# Substitutions in a nanobody against a Rhodothermus marinus YlxR domain protein

The nanobody covered a helical face of the YlxR domain-containing protein from Rhodothermus marinus, where a run of alanines lies among charged side chains and a tryptophan.

Target sequence: MSKKHVPIRSCVVCRTRRPKHELVRIVRRPDGRVELDPEQKKPGRGAYLCPQPSCWKLKAVIPRLQRALRTELDAEARAALAAWTERMQRATPADAGT

Starting nanobody: QVQLVESGGRLVQTGGSLRLSCAASGDTSSITIMGWFRQAPGKEREFVAAILWSLDDTYYADSVAGRFTISRDNAKNTVALQMNSLKPEDTAIYYCAAGDVNSGKGIFAYWGQGTQVTVSS

Folding the sequences together gives this model.
């Protein structure tokens, strides 16, 4: 029998270590552009964030990503992160359940 | 589903001004961002400007910063792009786009049909 190795990554904000598939990936592509990679299939240098509101405060996210990806984020990337950050901060009303 | 309808594209002279408008309809409660992209003949579609739906944060490509202004009217679910000091290089089809970050395909899930802007020298 063989043991499976699960790739582990640290969130750039809270530094918690989690299985890679539990994190949101941000990628710096080979051409230098930075974008969200929720399917984790794009080539390039990756940085990772927990999918929880406390890790998605834009003031903390941007400098941590710029450091991890070794590049400044352009306007499109900042817009995308801001939209994702706002989505993460909005609580879903559906937790009132059934 | 969200429907986007652009208006305002036309022929203008170099140095002129033009205002594009985009109205969103349908289930707009999931929209977190709206913006504009453009595609010139033989080039890839490129980012122009975006604005967050619930905040006044705006983002501009370097090539248009200082000349273009994006704005929104939340009461009417519209965004506008004011384009000043137009150059022949601004000639393109301009697309309105809206984002629902849960689309899985990227931020901008919804797209309009495009409106042609032509800047003559």
């Amino acid at each position: 029998m063989s043991k499976k190795h699960v790739p582990i990554r640290s969130c750039v904000v809270c530094r918690t270590r989690r299985p890679k598939h539990e994190l949101v990936r941000i990628v710096r592509r080979p051409d230098g552009r930075v974008e969200l990679d929720p399917e984790q299939k794009k080539p390039g240098r990756g940085a990772y964030l927990c999918p929880q509101p406390s890790c998605w405060k834009l003031k903390a996210v941007i400098p941590r990503l710029q450091r991890a990806l070794r590049t400044e984020l352009d306007a499109e990337a900042r817009a995308a992160l801001a939209a994702w950050t706002e989505r993460m901060q909005r609580a879903t009303p559906a937790d009132a359940g059934t | 589903q969200v429907q986007l309808v652009e208006s305002g594209g036309r022929l203008v002279q170099t140095g002129g001004s033009l205002r594009l408008s985009c109205a969103a309809s349908g289930d707009t409660s999931s929209i977190t961002i709206m913006g504009w992209f453009r595609q010139a003949p033989g080039k890839e579609r490129e980012f122009v400007a975006a604005i967050l739906w619930s905040l006044d944060d705006t983002y501009y490509a370097d090539s248009v910063a200082g000349r273009f202004t994006i704005s929104r009217d939340n009461a009417k679910n519209t965004v506008a792009l004011q384009m000043n000091s137009l150059k022949p290089e601004d000639t393109a089809i301009y697309y309105c786009a809206a984002g629902d970050v849960n689309s899985g395909k990227g931020i901008f899930a919804y797209w309009g049909q495009g409106t042609q802007v032509t800047v003559s020298s």

Numbering runs sequentially along each chain. Structures were computed rather than measured, and every verdict on binding is a prediction from scoring the modeled interface.

Initially, the binder's framework residues Phe37 and Phe47 met the target around Glu76, while Ile33 (CDR1), Leu52 and Tyr59 (CDR2) covered the target's Ala79, Ala82 and Ala83. In CDR3, Val101 and Ile107 reached the target's Arg87 and Ala80, respectively. Each round altered the template, the best design so far.

## Round 1

Changing threonine 32 to asparagine, glycine 104 to arginine and isoleucine 107 to valine gave a large predicted loss. Ile107 had rested against the target's Leu36 and Ala80, while the other two only grazed the surface. No reliable binding arrangement emerged, leaving the cause unclear.

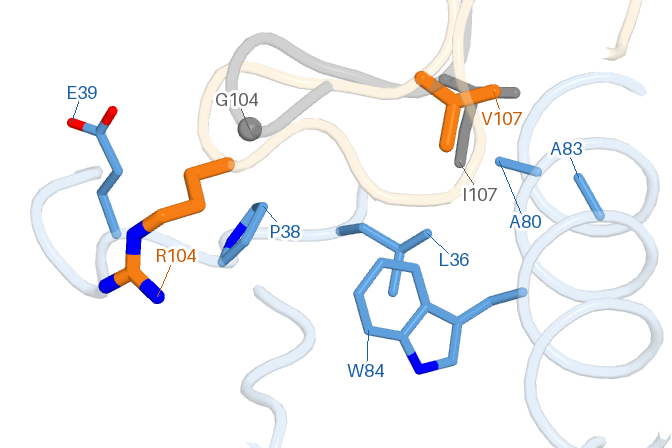
Isoleucine 107 to valine and glycine 104 to arginine, with old side chains gray, new ones orange and the target's Leu36, Pro38 and Ala80 blue. Throughout, dashed lines are the polar contacts of just the one model drawn; the text follows the consensus of the predictions, so the two can differ.

## Round 2

Leucine 55 to isoleucine, glycine 104 to valine and isoleucine 107 to valine together brought a predicted gain. The shorter Val107 kept the target's Ala80 but released Leu36; Ile55 and Val104 offered little contact. Elsewhere, the binder's Val101 backbone gained a hydrogen bond to the target's Arg87, possibly offsetting reduced packing at Ala83. All three substitutions entered the template.

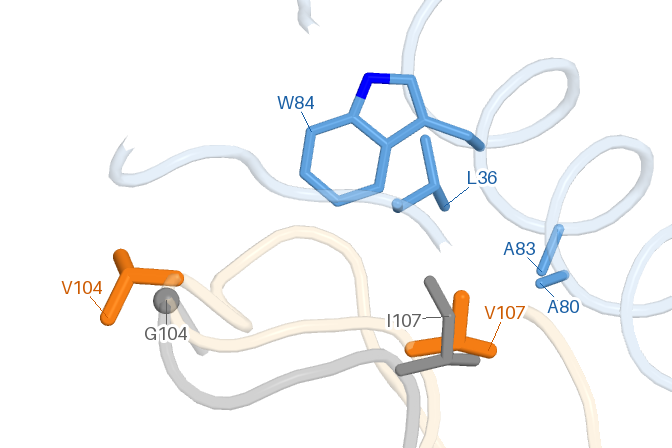
Isoleucine 107 to valine and glycine 104 to valine, with the target's Leu36, Ala80 and Trp84.

## Round 3

With isoleucine 31 to aspartate, tyrosine 59 to isoleucine and valine 101 to glutamate, the design was far inferior by the score and could not be placed confidently. Tyr59 had spanned the target's Arg78, Ala79 and Ala82, a patch isoleucine may cover poorly. The other two positions had bordered the target's arginines, yet adding acids did not rescue the combination.

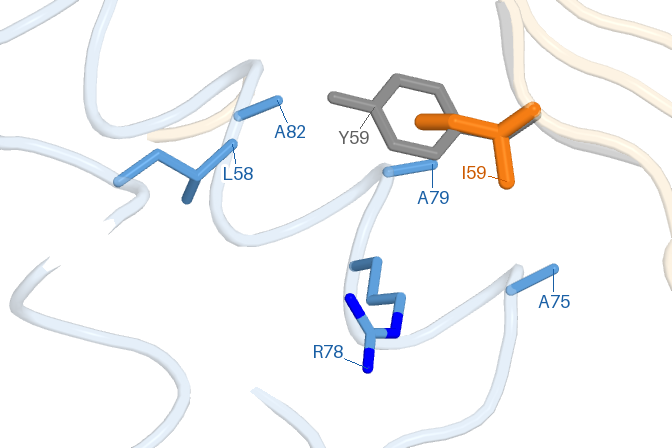
Tyrosine 59 to isoleucine, laid onto the template's pose beside the target's Arg78, Ala79 and Ala82.

## Round 4

A predicted loss followed threonine 32 to tyrosine, asparagine 102 to glutamate and lysine 105 to asparagine. Tyr32 kept the target's Glu86 but traded Arg90 for Arg87, and Glu102 and Asn105 stayed peripheral. The binder's Phe47 left the target's Ala79, which may have contributed.

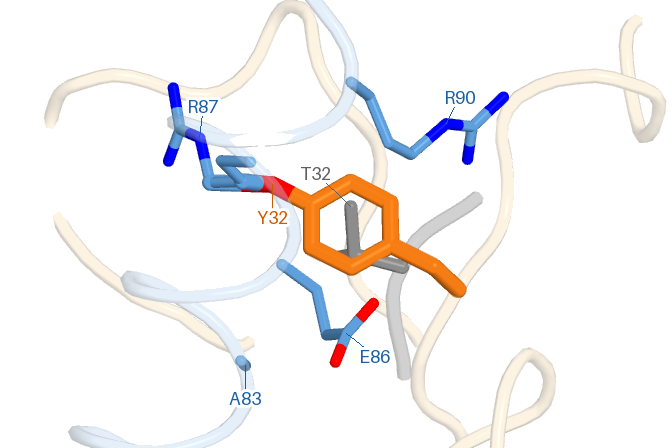
Threonine 32 to tyrosine, among the target's Glu86, Arg87 and Arg90.

## Round 5

Valine 101 to isoleucine, serine 103 to alanine and lysine 105 to tryptophan produced a predicted loss. Unlike the peripheral lysine, Trp105 reached a largely hydrophobic target patch including Ile26, Leu36 and Leu81. However, the binder shifted, losing hydrogen bonds from positions 101 and 103 to the target's Arg87 and from Ser54 to its Glu86. The new packing apparently could not compensate.

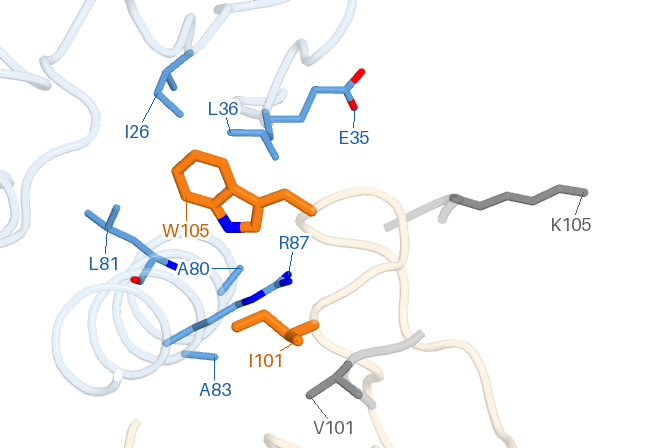
Lysine 105 to tryptophan and valine 101 to isoleucine, with the old binder laid onto the new pose near the target's Ile26, Leu36 and Arg87.

## Round 6

Combining serine 29 to lysine, tyrosine 59 to histidine and serine 103 to isoleucine was far inferior by the score. The binder docked differently: His59 left the target's Arg78 and Ala79 for Ala83 and Glu86, and Ile103 moved to its Arg33 and Glu35. The serines' backbone hydrogen bonds to the target's Arg90 and Arg87 disappeared.

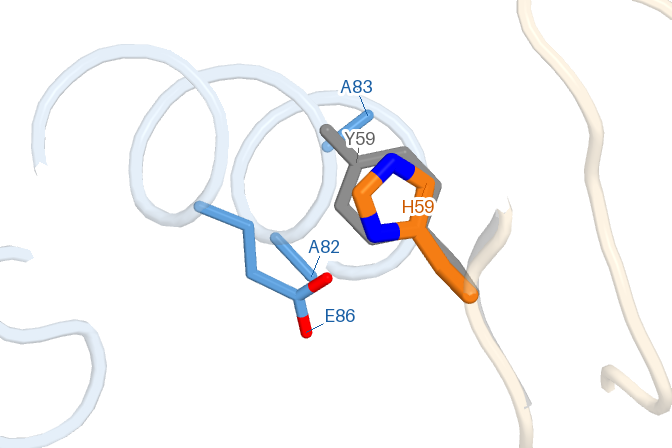
Tyrosine 59 to histidine, with the old binder laid onto the new pose beside the target's Ala82, Ala83 and Glu86.

## Round 7

Alanine 50 to proline, tyrosine 59 to aspartate and asparagine 102 to histidine led to a large predicted loss, with no dependable pose. Ala50 and Asn102 had made only glancing contact. Aspartate may have suited the target's alanines poorly after tyrosine's broad ring, though proline could equally have distorted CDR2.

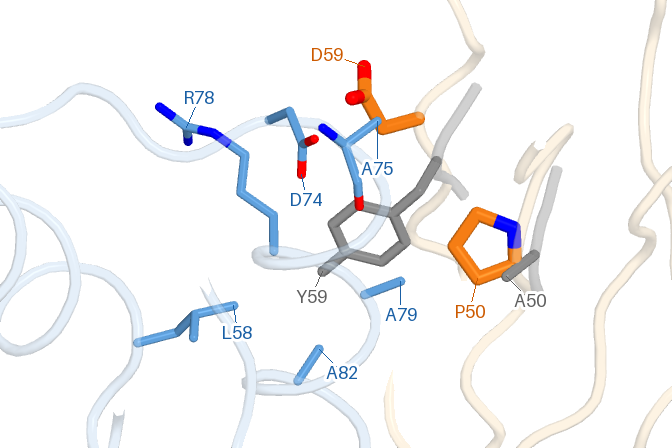
Tyrosine 59 to aspartate and alanine 50 to proline, laid onto the template's pose near the target's Arg78, Ala79 and Ala82.

## Round 8

On its own, threonine 32 to asparagine caused a large predicted loss. Thr32 had leaned against the target's Glu86 and Arg90. The variant found no convincing placement, so contacts could not show why this template rejected the change.

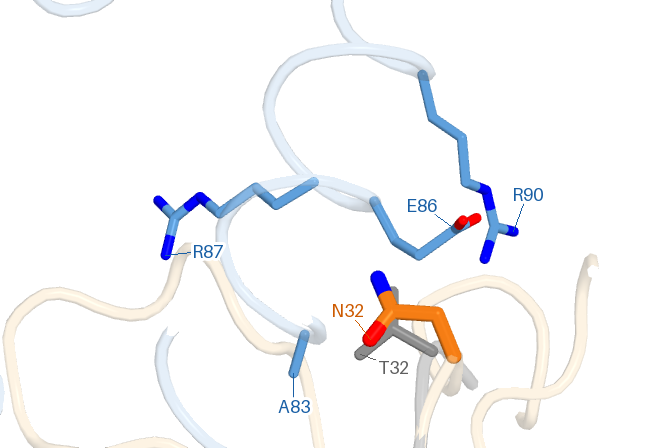
Threonine 32 to asparagine, laid onto the template's pose near the target's Ala83, Glu86 and Arg87.

## Round 9

Valine 104 to arginine left the design about level by the score. Valine had brushed the target's Pro38 and Arg87; arginine put a positive charge near Arg87 without evident cost, perhaps because the position was exposed. The template stayed unchanged.

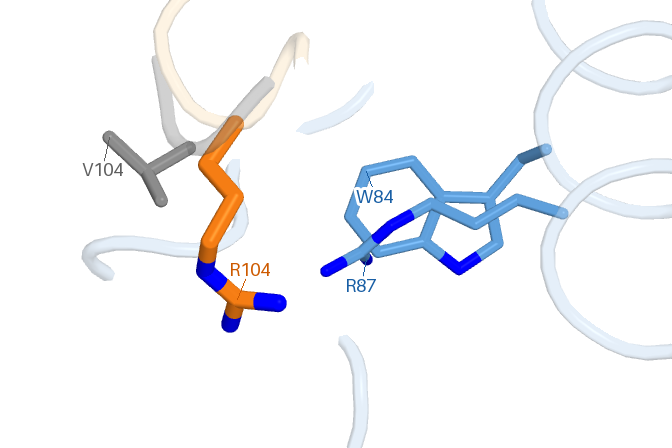
Valine 104 to arginine, near the target's Trp84 and Arg87.

## Round 10

Leucine 52 to methionine, valine 104 to tyrosine and valine 107 to phenylalanine made the design far inferior by the score. Yet each found new packing on the target: Met52 at Ala83, Tyr104 at Pro38 and Trp84, and Phe107 at Glu35. The contacts did not explain the result.

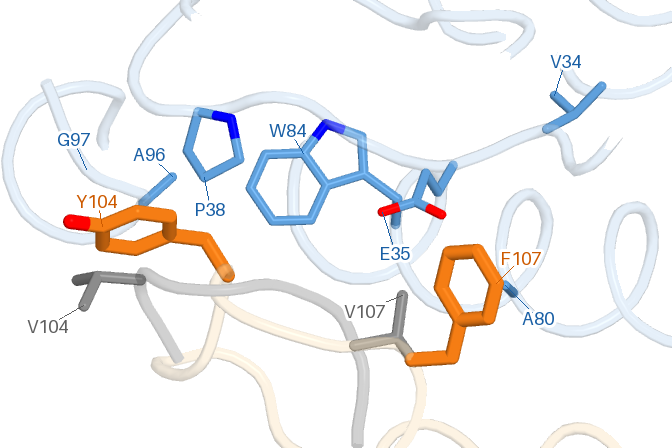
Valine 107 to phenylalanine and valine 104 to tyrosine, with the target's Glu35, Pro38, Ala80 and Trp84.

## Round 11

Serine 29 to histidine, serine 30 to glycine and lysine 105 to leucine amounted to a predicted loss. Leu105 settled against the target's Pro38, but the binder shifted. Position 29 lost its backbone hydrogen bond to the target's Arg90, and Ser54 its bond to Glu86. As in round 5, hydrophobic contact seemed a poor exchange for polar anchoring.

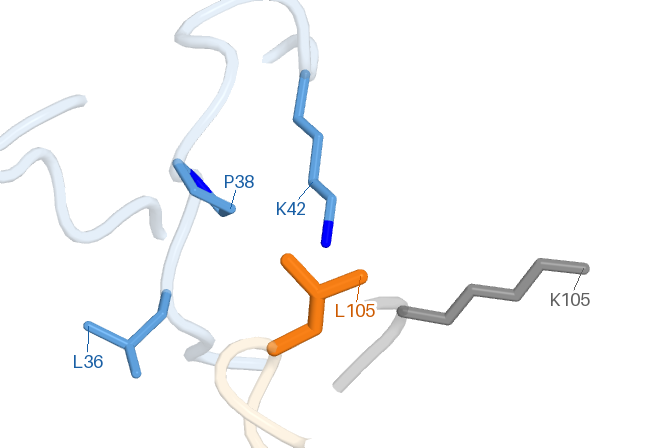
Lysine 105 to leucine, with the old binder laid onto the new pose near the target's Leu36, Pro38 and Lys42.

## Round 12

The single substitution leucine 52 to lysine brought a large predicted loss and an unresolved pose. Leucine had lain against the target's Ala82 and Glu86. Although lysine might have paired with the glutamate, placing a charge against the alanine surface was probably costly.

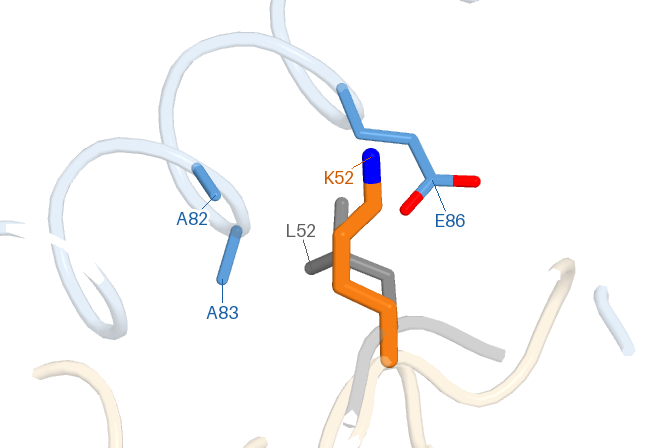
Leucine 52 to lysine, beside the target's Ala82, Ala83 and Glu86.

## Round 13

After leucine 52 to tryptophan, valine 101 to threonine and valine 107 to tyrosine, the design was far inferior by the score and had no trustworthy placement. Large rings may have crowded the target's Ala82 and Ala80, where leucine and valine had fitted. Threonine also added polarity where Val101 had met the target's Arg90.

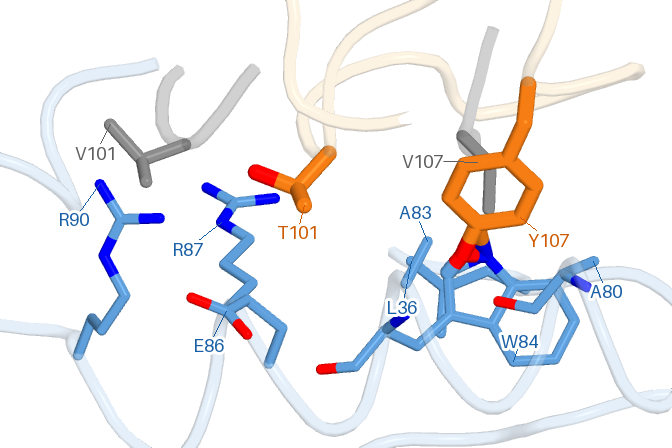
Valine 107 to tyrosine and valine 101 to threonine, with the target's Ala80, Trp84 and Arg87.

## Round 14

Threonine 32 to asparagine, aspartate 56 to glycine and valine 104 to arginine yielded a predicted gain, and all were carried forward. Asn32 exchanged threonine's packing for a hydrogen bond to the target's Ala83 backbone, and the binder's Leu52 regained Ala83. Position 56 remained off the interface and Arg104 at its edge. Since Asn32 alone had lost and Arg104 alone was neutral, context mattered. Gly56 may have loosened CDR2, but it was never tested separately.

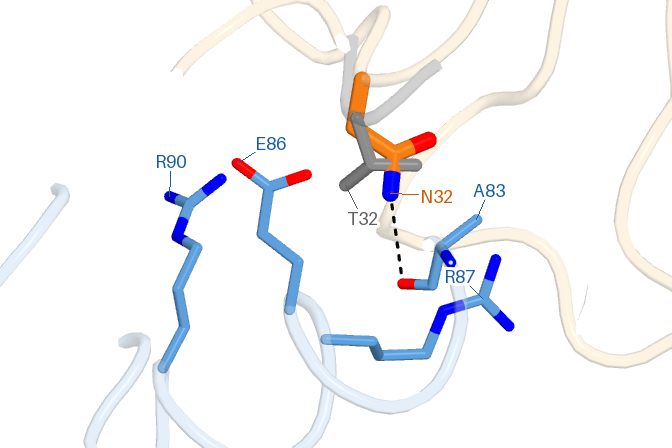
Threonine 32 to asparagine, with the target's Ala83, Glu86 and Arg87.

## Round 15

Alanine 109 to aspartate was superior by the score and joined the template. Neither residue held contact with the target. Still, the binder's Asn32 and Gly106 backbone gained hydrogen bonds to the target's Arg87, and Arg104 reached its Met88. The aspartate may have acted indirectly, through the shape or charge of CDR3.

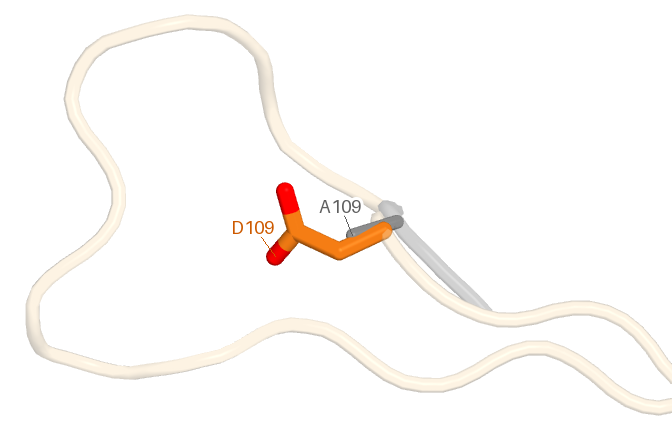
Alanine 109 to aspartate, with no target residue close enough to draw.

## Round 16

Isoleucine 55 to leucine, glycine 106 to serine and phenylalanine 108 to tyrosine gave a predicted gain and were kept. Positions 55 and 108 stayed clear of the target, and Ser106 preserved the backbone hydrogen bond to its Arg87. The binder's Val107 now met the target's Trp84. Serine may have steadied the loop, though no substitution was isolated.

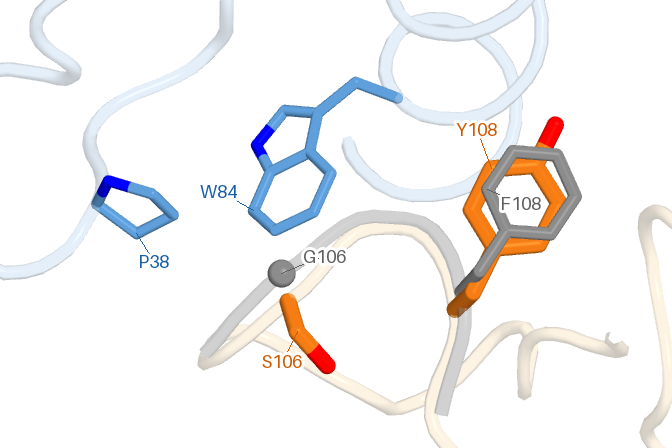
Glycine 106 to serine and phenylalanine 108 to tyrosine, near the target's Pro38 and Trp84.

## What the predictions favor

The round 16 design was the best overall, far superior to the start by the score, with a confidently modeled interface.

Final nanobody: QVQLVESGGRLVQTGGSLRLSCAASGDTSSINIMGWFRQAPGKEREFVAAILWSLGDTYYADSVAGRFTISRDNAKNTVALQMNSLKPEDTAIYYCAAGDVNSRKSVYDYWGQGTQVTVSS

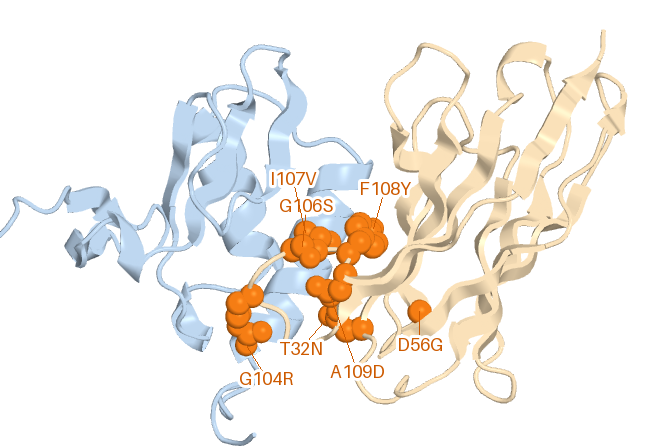
The final complex, with the target pale blue, the binder pale orange and side chains differing from the start as orange spheres.

The predictions favored nonpolar cover for the target's alanines: the binder's Phe47 at Ala75, Tyr59 at Ala79, Ile33 and Leu52 around Ala83, and a compact Val107 between Leu36, Ala80 and Trp84.

Further along the helix, they favored hydrogen bonding. The target's Arg87 was the hub, engaged by the binder's Asn32 and the CDR3 backbone at positions 100, 103, 106 and 107, with Val101 and Arg104 alongside. The target's Glu86 paired with the binder's Asn32 and Ser54, though Asn32 was favored only in designs that also carried Gly56 and Arg104. Off the interface, an aspartate at binder position 109 helped.

The clearest thing to avoid was lysine at binder position 52. Replacing Tyr59, putting aromatics at 107 and putting hydrophobic residues at 105 also accompanied predicted losses, though always alongside other substitutions. Overall, the predictions favored preserving the fit over the alanines and the hydrogen bonds around the target's Arg87 above adding bulk.